# Designing a nanobody against a UspA domain protein

Target, a UspA domain protein: MQNILVGYDGSPSARHAVTFAVDLARRFDARLHVLVVARAPDWGAIELERREMVDYELRHANEVLDEVKARLASSNEYPAFDLVIGQPAKEIVLYAEQHDIDHLVVGHRGHTPFDRWLIGSVARQVLAYAPCAVTIVRDPSTMKKRQAKSGQHAADERPLV

Starting nanobody: QVQLQESGGGLVQAGGSLRLSCAASGGVPYLLTLAWFRQAPGKAREFAAGISLLDGSTDYEDSVKGRFTISRDNAKNTMYLQMNSLKPEDTAVYYCAASNRWSTTESRRPDFYKYWGKGTQVTVSS

In silico complex, binder last:
């Protein structure tokens, strides 16, 4: 295991995914890659007003990037940080193909009311198309719902782009 | 389809200057990193200069640092490479390249770049 990629969007499950990926990279003496994706429509249809929308999404993604860079600033193995504009799952898979990524780590989108939709759309698409092994990291708070029958634990989902 | 078009190449005496331009056309890509690569006869395509549209930072290969200046016109989809104090060793085909990505480590690699121009010849005579 030489190259590990983690997709990061600032969500609670993605925060746990980064922690897992840092640990994994340290244990295998692997290079860690952190990818943040600014969500944008297909560029073939982009017009001037859509450029303003992409600029807005880029500012948010840059904030997410700055946060994770600061959180990992003290790491002995300084990660490669990348930001890309595009569709999250597509860009994650393309990055993995281009950089000989041999392990992908992504957060689980938790707290949906449907059991069959426990995995978010980005994680599902990455799992379907990834060129390598994939680890999906859950937010530990979803485990508490299974243990607390009468639990009044509110799902903490953050709206992130 | 995004297309990149270089211009400004040509023949120049050693010690002279040239300014290369790269204009983007076709779709309306959102680009984060722009760069110039060069390929001397018999050599691999190599990074020369790059500019980040995310934070404005510039990066230069050691052999061109202090002589070349990369810049961008914020009002246009046009990038420039000002090349001063040219040497015969600078003789190459110069390519502009663009990416929808930003990276701390990968922006000197050709495979980081999604869009490429066809190249413009720069020849520096001694």
């Amino acid at each position: 295991m030489q190259n590990i990629l983690v997709g990061y969007d600032g969500s609670p499950s993605a925060r746990h995914a980064v922690t897992f990926a840092v640990d994994l990279a340290r244990r295998f003496d692997a290079r860690l890659h952190v990818l943040v994706v600014a969500r944008a429509p297909d560029w073939g249809a982009i017009e001037l007003e859509r450029r303003e929308m992409v600029d807005y999404e880029l500012r948010h993604a840059n904030e997410v990037l700055d946060e994770v860079k600061a959180r990992l600033a003290s790491s002995n193995e300084y990660p490669a940080f990348d930001l890309v504009i595009g569709q999250p799952a597509k860009e994650i898979v393309l990055y993995a193909e281009q950089h000989d990524i041999d392990h992908l780590v992504v957060g689980h989108r938790g707290h949906t009311p449907f059991d069959r939709w426990l995995i978010g759309s980005v994680a599902r698409q990455v799992l379907a198309y990834a060129p390598c092994a994939v680890t999906i990291v859950r937010d530990p708070s979803t485990m508490k719902k299974r243990q607390a029958k009468s639990g009044q634990h509110a799902a903490d989902e953050r709206p992130l782009v | 389809q995004v297309q990149l078009q270089e211009s400004g190449g040509g023949l120049v005496q050693a010690g002279g200057s040239l300014r290369l331009s790269c204009a983007a056309s076709g779709g309306v890509p959102y680009l984060l990193t722009l760069a110039w690569f060069r390929q001397a006869p018999g050599k691999a395509r190599e990074f020369a200069a790059g500019i980040s549209l995310l934070d404005g930072s510039t990066d230069y290969e050691d052999s061109v640092k202090g002589r070349f200046t990369i810049s961008r016109d914020n009002a246009k989809n046009t990038m420039y490479l000002q090349m001063n104090s040219l040497k015969p060793e600078d003789t190459a085909v110069y390519y502009c390249a663009a990416s929808n990505r930003w990276s701390t480590t990968e922006s000197r690699r050709p495979d980081f770049y999604k869009y490429w121009g066809k190249g413009t010849q720069v020849t520096v005579s001694s």

The site combines a target strand, Ala80 to Ile85, with neighbouring helices. The binder's CDR3 loop forms backbone hydrogen bonds along the strand, while CDR1 and CDR2 meet a largely hydrophobic patch around target Leu58. Residues are numbered sequentially along each chain, without an antibody numbering scheme. All structures and binding outcomes here are computed, not measured.

## S103M

What happens when methionine replaces Ser103 in the binder's CDR3?

Prediction: Computed binding goes down sharply. Serine hydrogen-bonds to target Asp82, whereas the mutant cannot be placed reliably on the target. Methionine lacks the hydroxyl and is probably too bulky here.

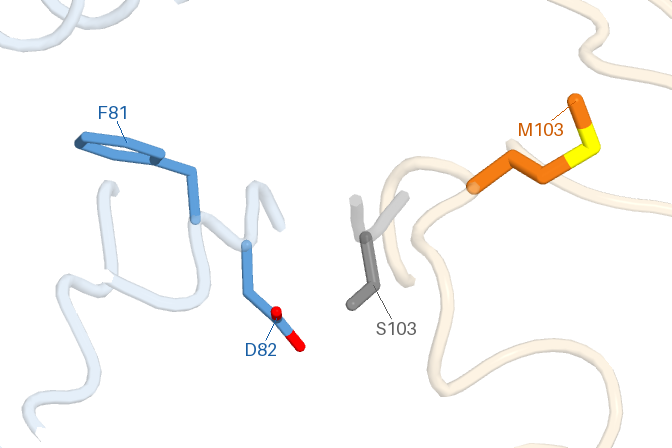
S103M laid onto the earlier pose, with the old side chain gray, the new one orange, and target Phe81 and Asp82 blue. Each close-up shows one of several predicted models, with close polar atoms joined by dashes; the text follows the consensus of the predictions, so the two can differ.

## E106D

What does shortening CDR3's Glu106 to aspartate do?

Prediction: The modelled interface improves, making this the running best. Glutamate forms a salt bridge with target Arg31 and rests against target His99. Aspartate gives up the bridge but adds a hydrogen bond to His99, which may outweigh its closeness to the like-charged target Asp82.

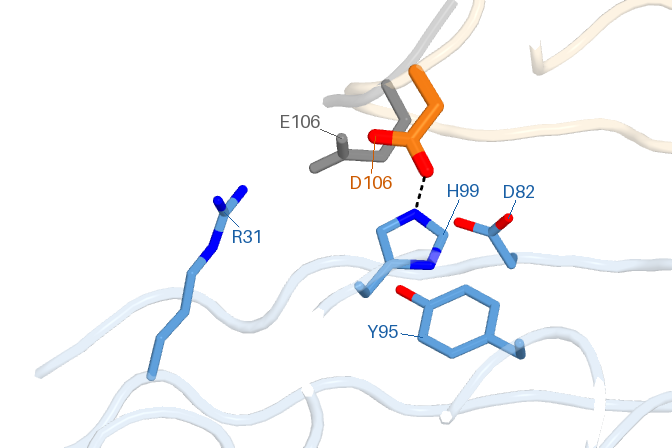
E106D with target Arg31, Asp82, Tyr95 and His99.

## L54V+T104F

How does the binder fare with valine at CDR2 position 54 and phenylalanine at CDR3 position 104?

Prediction: Predicted affinity falls. The pose shifts, and position 104 trades hydrogen bonds with target Phe81 for bonds to Asp82 and Leu83. Binder Trp102 takes over from Asn100 in pairing with target Ile85, and binder residue 54 leaves target Asn62 for the hydrophobic patch. CDR3 appears to slide along the strand, though neither mutation can be singled out.

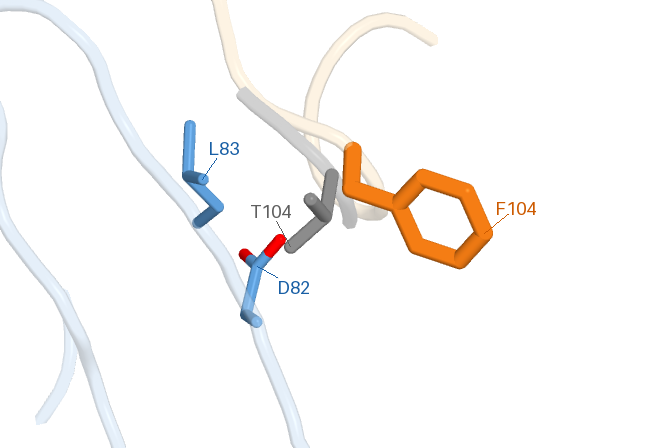
T104F with target Asp82 and Leu83, the old binder laid onto the new pose.

## Y30I

What if CDR1's Tyr30 becomes isoleucine?

Prediction: The mutation is predicted to diminish binding. In the running best, tyrosine lies against target Pro41, Arg50 and Val54. Isoleucine keeps Val54 and picks up Ile85, but seems to lack the ring's reach toward the others.

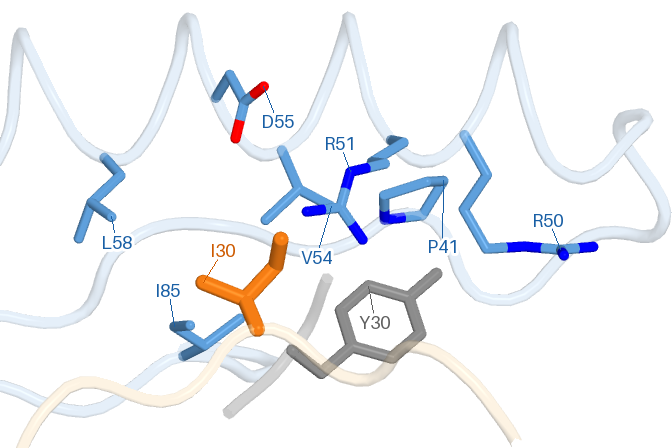
Y30I with target Pro41, Arg50, Val54 and Ile85.

## S103Y

How does tyrosine compare with Ser103 in CDR3?

Prediction: It is predicted to destabilize the complex greatly. The ring contacts target Asp82, Tyr95 and His99, but serine's hydrogen bond disappears. So do binder Arg101's salt bridge to Asp82 and binder Thr104's hydrogen bonds to target Phe81, suggesting that the bulk pries this stretch off the strand.

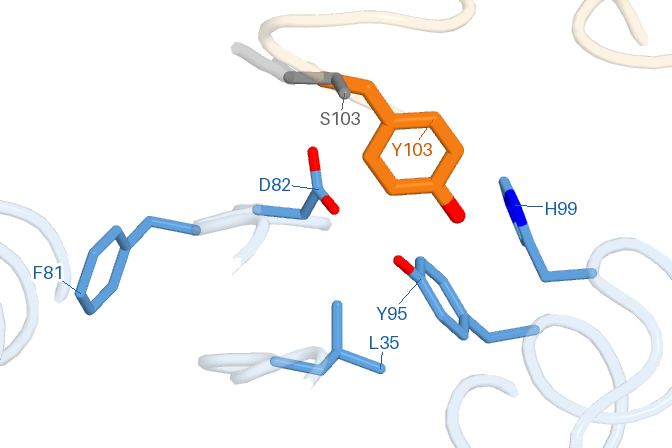
S103Y with target Phe81, Asp82, Tyr95 and His99.

## L54Y

What comes of exchanging CDR2's Leu54 for tyrosine?

Prediction: The modelled interface deteriorates. Tyrosine retains leucine's contact with target Asn62, reaches target Leu65 and Leu83, and hydrogen-bonds to target Asp66. These added contacts do not explain the decline.

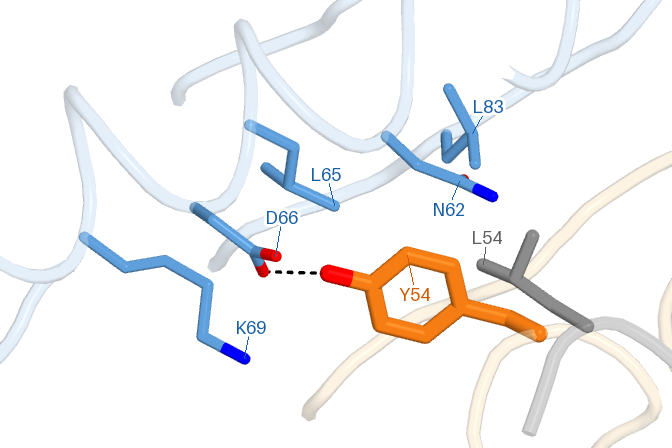
L54Y with target Asn62, Leu65, Asp66 and Leu83.

## W102V

What if valine takes the place of CDR3's Trp102?

Prediction: Computed binding goes down. The backbone hydrogen bond to target Leu83 survives, but tryptophan's packing across target Leu65, Phe81, Asp82 and Leu83 is gone. Valine is probably too small to cover this surface between helix and strand.

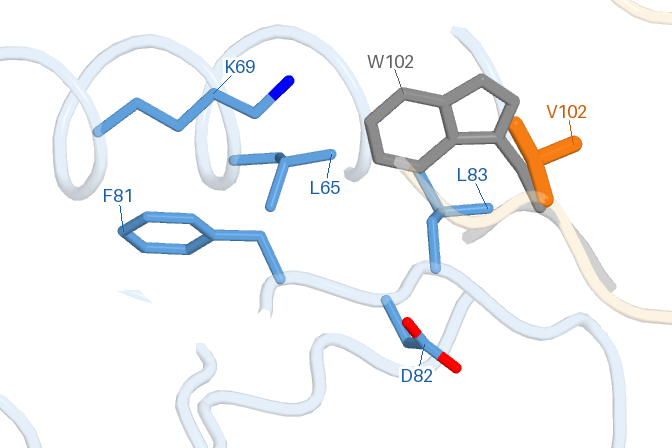
W102V with target Leu65, Phe81, Asp82 and Leu83.

## L54I+F112L

How does the design respond to isoleucine at CDR2 position 54 and leucine at CDR3 position 112?

Prediction: Predicted affinity is essentially unchanged, and E106D remains the running best. Isoleucine only grazes target Asn62 and Leu83, and position 112 loses a marginal contact with target Asp82. Binder Trp102 loses packing while binder Asn100 gains a hydrogen bond to target Glu91, so gains and losses may cancel.

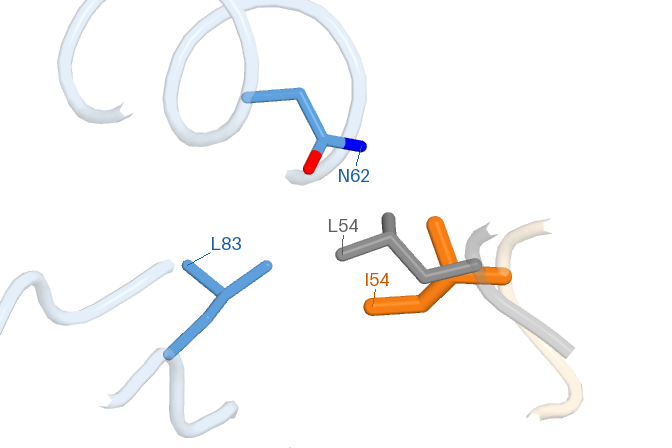
L54I with target Asn62 and Leu83.

## P29Y

What does tyrosine do in place of CDR1's Pro29?

Prediction: It is predicted to boost binding, and the running best becomes P29Y+E106D. Proline touches target Arg51, whereas tyrosine lies against target Glu47 and Val54. The larger ring plausibly covers more of this surface, and removing proline may also let the loop adjust.

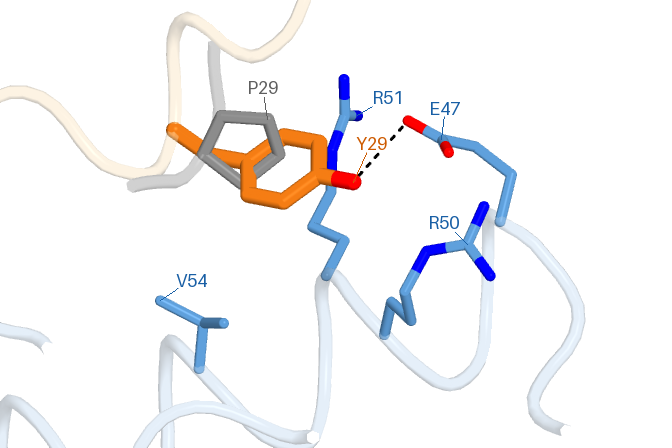
P29Y with target Glu47, Arg50, Arg51 and Val54.

## Y30G+R109K

What follows when CDR1's Tyr30 becomes glycine and CDR3's Arg109 becomes lysine?

Prediction: The pair is predicted to destabilize the complex. Binder positions 29 and 30 both lose contact with target Val54, and glycine merely brushes target Ile85. Arg109 has only faint contacts to lose, with target Gln98 and His99, so the missing ring is the likelier cause.

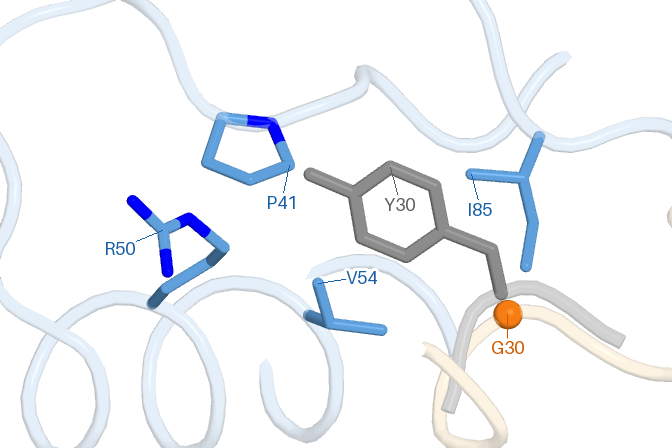
Y30G with target Pro41, Arg50, Val54 and Ile85.

## Y30G+D111S

And if the same glycine comes with serine in place of CDR3's Asp111?

Prediction: Predicted affinity falls. Binder position 30 again loses its packing against target Val54. Position 111 has no lasting contact with the target before or after, which points toward the glycine.

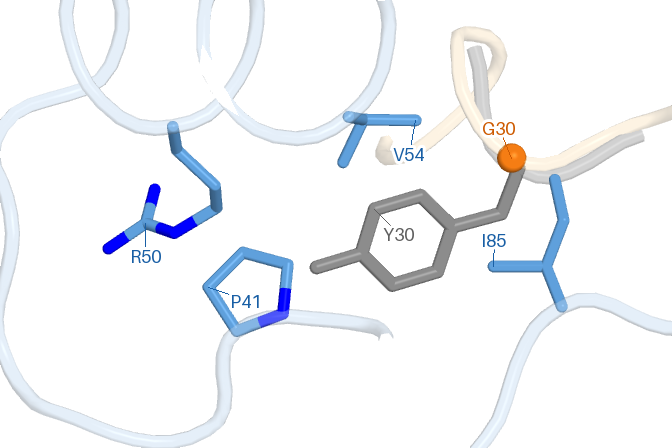
Y30G beside target Pro41, Arg50, Val54 and Ile85.

## L54G+S103Y

What results from glycine at CDR2 position 54 together with tyrosine at CDR3 position 103?

Prediction: The modelled interface deteriorates severely. No dependable binding arrangement emerges once the binder lacks both the leucine against target Leu58 and Asn62 and the serine bonded to target Asp82. S103Y alone carries a large penalty in an earlier design, so glycine's share is unclear.

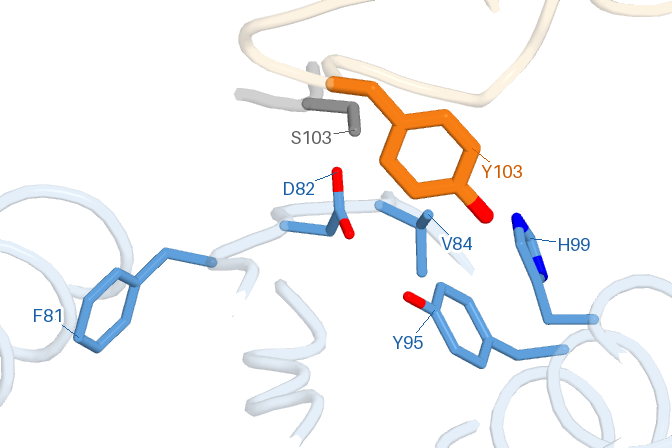
S103Y with target Phe81, Asp82, Val84, Tyr95 and His99.

## Y30G

What does glycine at CDR1 position 30 do alone?

Prediction: Computed binding goes down. Tyrosine's packing against target Val54 gives way to a glancing contact with target Ile85. This mutation is therefore enough to cause a decline without R109K or D111S, probably through lost surface and perhaps a floppier loop.

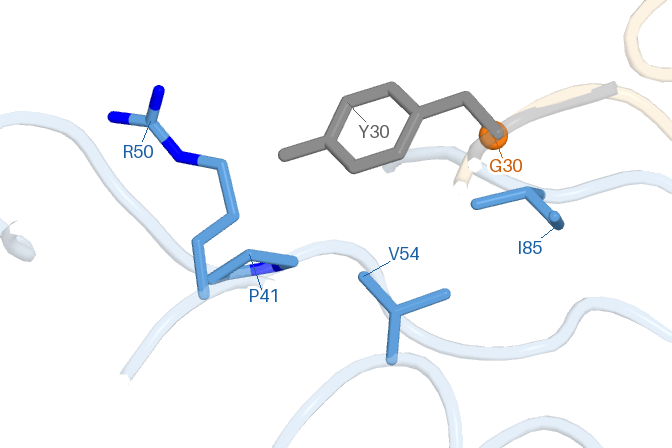
Y30G near target Pro41, Arg50, Val54 and Ile85.

## N100D+W102Y

How does CDR3 fare with aspartate for Asn100 and tyrosine for Trp102?

Prediction: Predicted affinity rises, and both mutations join P29Y+E106D in the running best. Tyr102 keeps the backbone bond to target Leu83 and most of tryptophan's packing, and adds a hydrogen bond to target Lys69. Asp100 loses asparagine's bonds to target Ile85, while binder Arg101 switches its salt bridge from target Asp82 to Glu91. A ring with a polar tip may suit position 102, but the two mutations' effects cannot be separated.

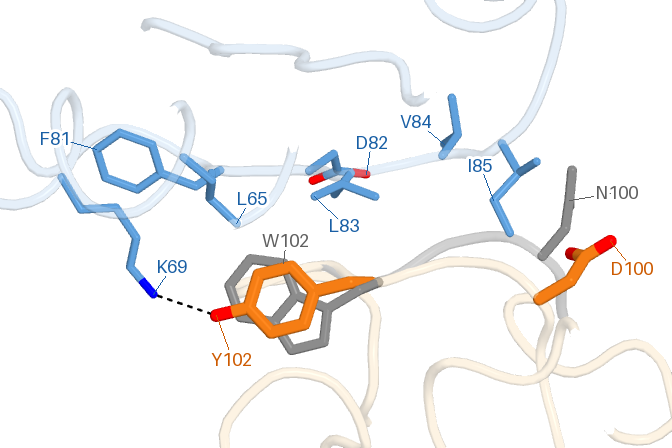
N100D+W102Y with target Leu65, Lys69 and Phe81 through Ile85.

## Y102K+T105H

What if CDR3 takes lysine at position 102 and histidine at 105?

Prediction: The pair is predicted to diminish binding greatly. Lysine keeps the backbone bond to target Leu83 and hydrogen-bonds to target Asn62, but loses the ring's packing on the strand. It also brings a positive charge near target Lys69, where repulsion probably replaces tyrosine's hydrogen bond. Histidine retains threonine's contact with target Ala80 and bonds to target Arg31, with uncertain effect.

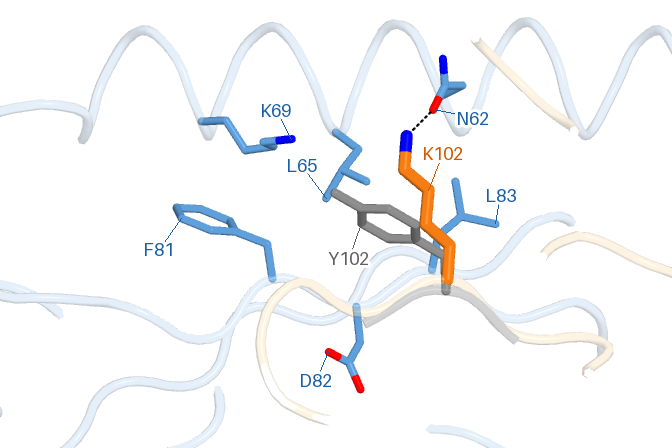
Y102K with target Asn62, Leu65, Lys69 and Leu83.

## L32A+T105K

What happens with alanine for CDR1's Leu32 and lysine for CDR3's Thr105?

Prediction: Computed binding goes down steeply, with no trustworthy placement of the binder. In the running best, Leu32 sits against target Leu58 and Ile85, and Thr105 against target Ala80. Lost hydrophobic cover, a long charged side chain beside the strand, or both could be responsible.

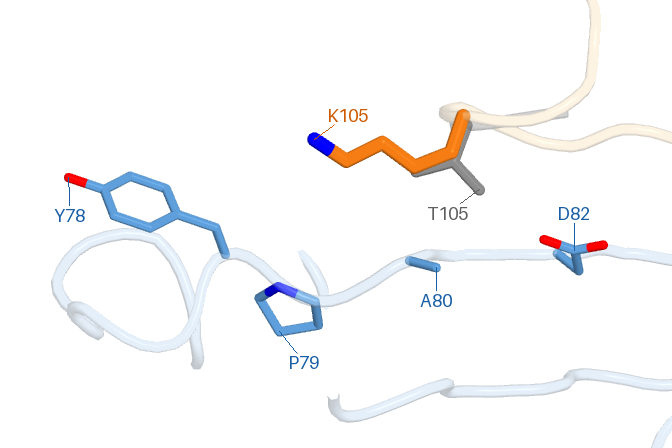
T105K laid onto the earlier pose, with target Tyr78, Pro79, Ala80 and Asp82.

## R101V

How does valine compare with Arg101 in CDR3?

Prediction: The modelled interface deteriorates. Valine preserves the contact with target Val84 but cannot form the salt bridge to target Glu91, the likely reason for the decline. Binder Tyr102 also loses its packing against target Asp82.

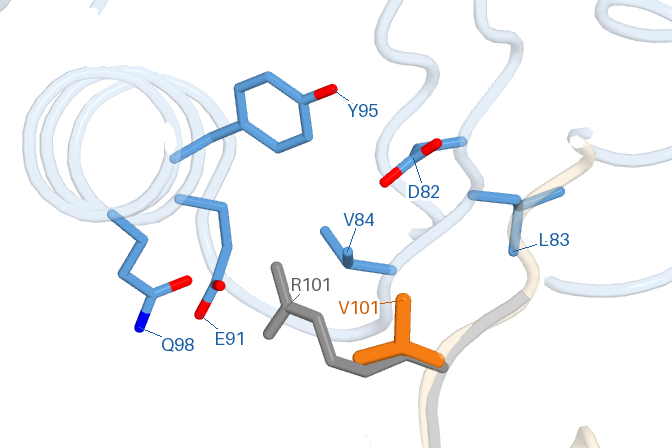
R101V with target Asp82, Val84, Glu91 and Tyr95.

## P29Y+N100D+W102Y+E106D

This combination is the best design overall, with predicted affinity far above that of the starting nanobody.

Final sequence: QVQLQESGGGLVQAGGSLRLSCAASGGVYYLLTLAWFRQAPGKAREFAAGISLLDGSTDYEDSVKGRFTISRDNAKNTMYLQMNSLKPEDTAVYYCAASDRYSTTDSRRPDFYKYWGKGTQVTVSS

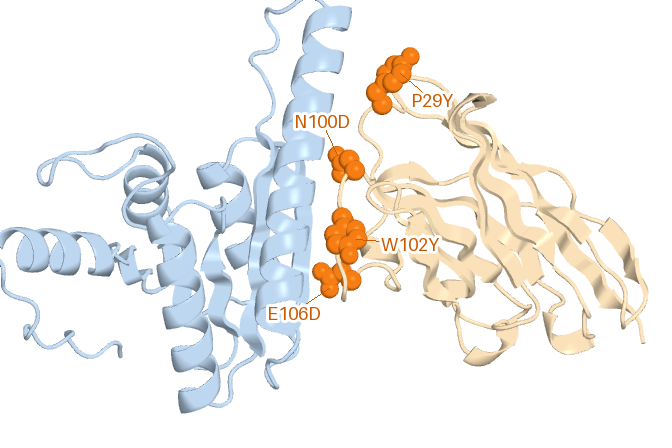
The final complex, with the target pale blue, the binder pale orange, and side chains that differ from the start as orange spheres.

## What does this target want from a binder?

The predictions favor a CDR3 that pairs with the target strand, with backbone bonds from binder positions 102 and 104 to target Leu83 and Phe81. Along this loop they favor arginine at 101 to reach a target acid, an aromatic ring at 102, a small hydrogen-bonding serine at 103, and aspartate over glutamate at 106. Threonines remain at 104 and 105, though their replacements, like Asp100, appear only in paired mutations.

Elsewhere on the binder, the predictions favor tyrosines at 29 and 30 against the target helix. Leucine stays at 32 to cover target Leu58 and Ile85, and leucine or possibly isoleucine suits binder position 54.

They argue against bulk at binder position 103 above all, against removing the rings at 30 or 102, and probably against positive charge near target Lys69. Extra contacts alone do not ensure better computed binding, as L54Y shows.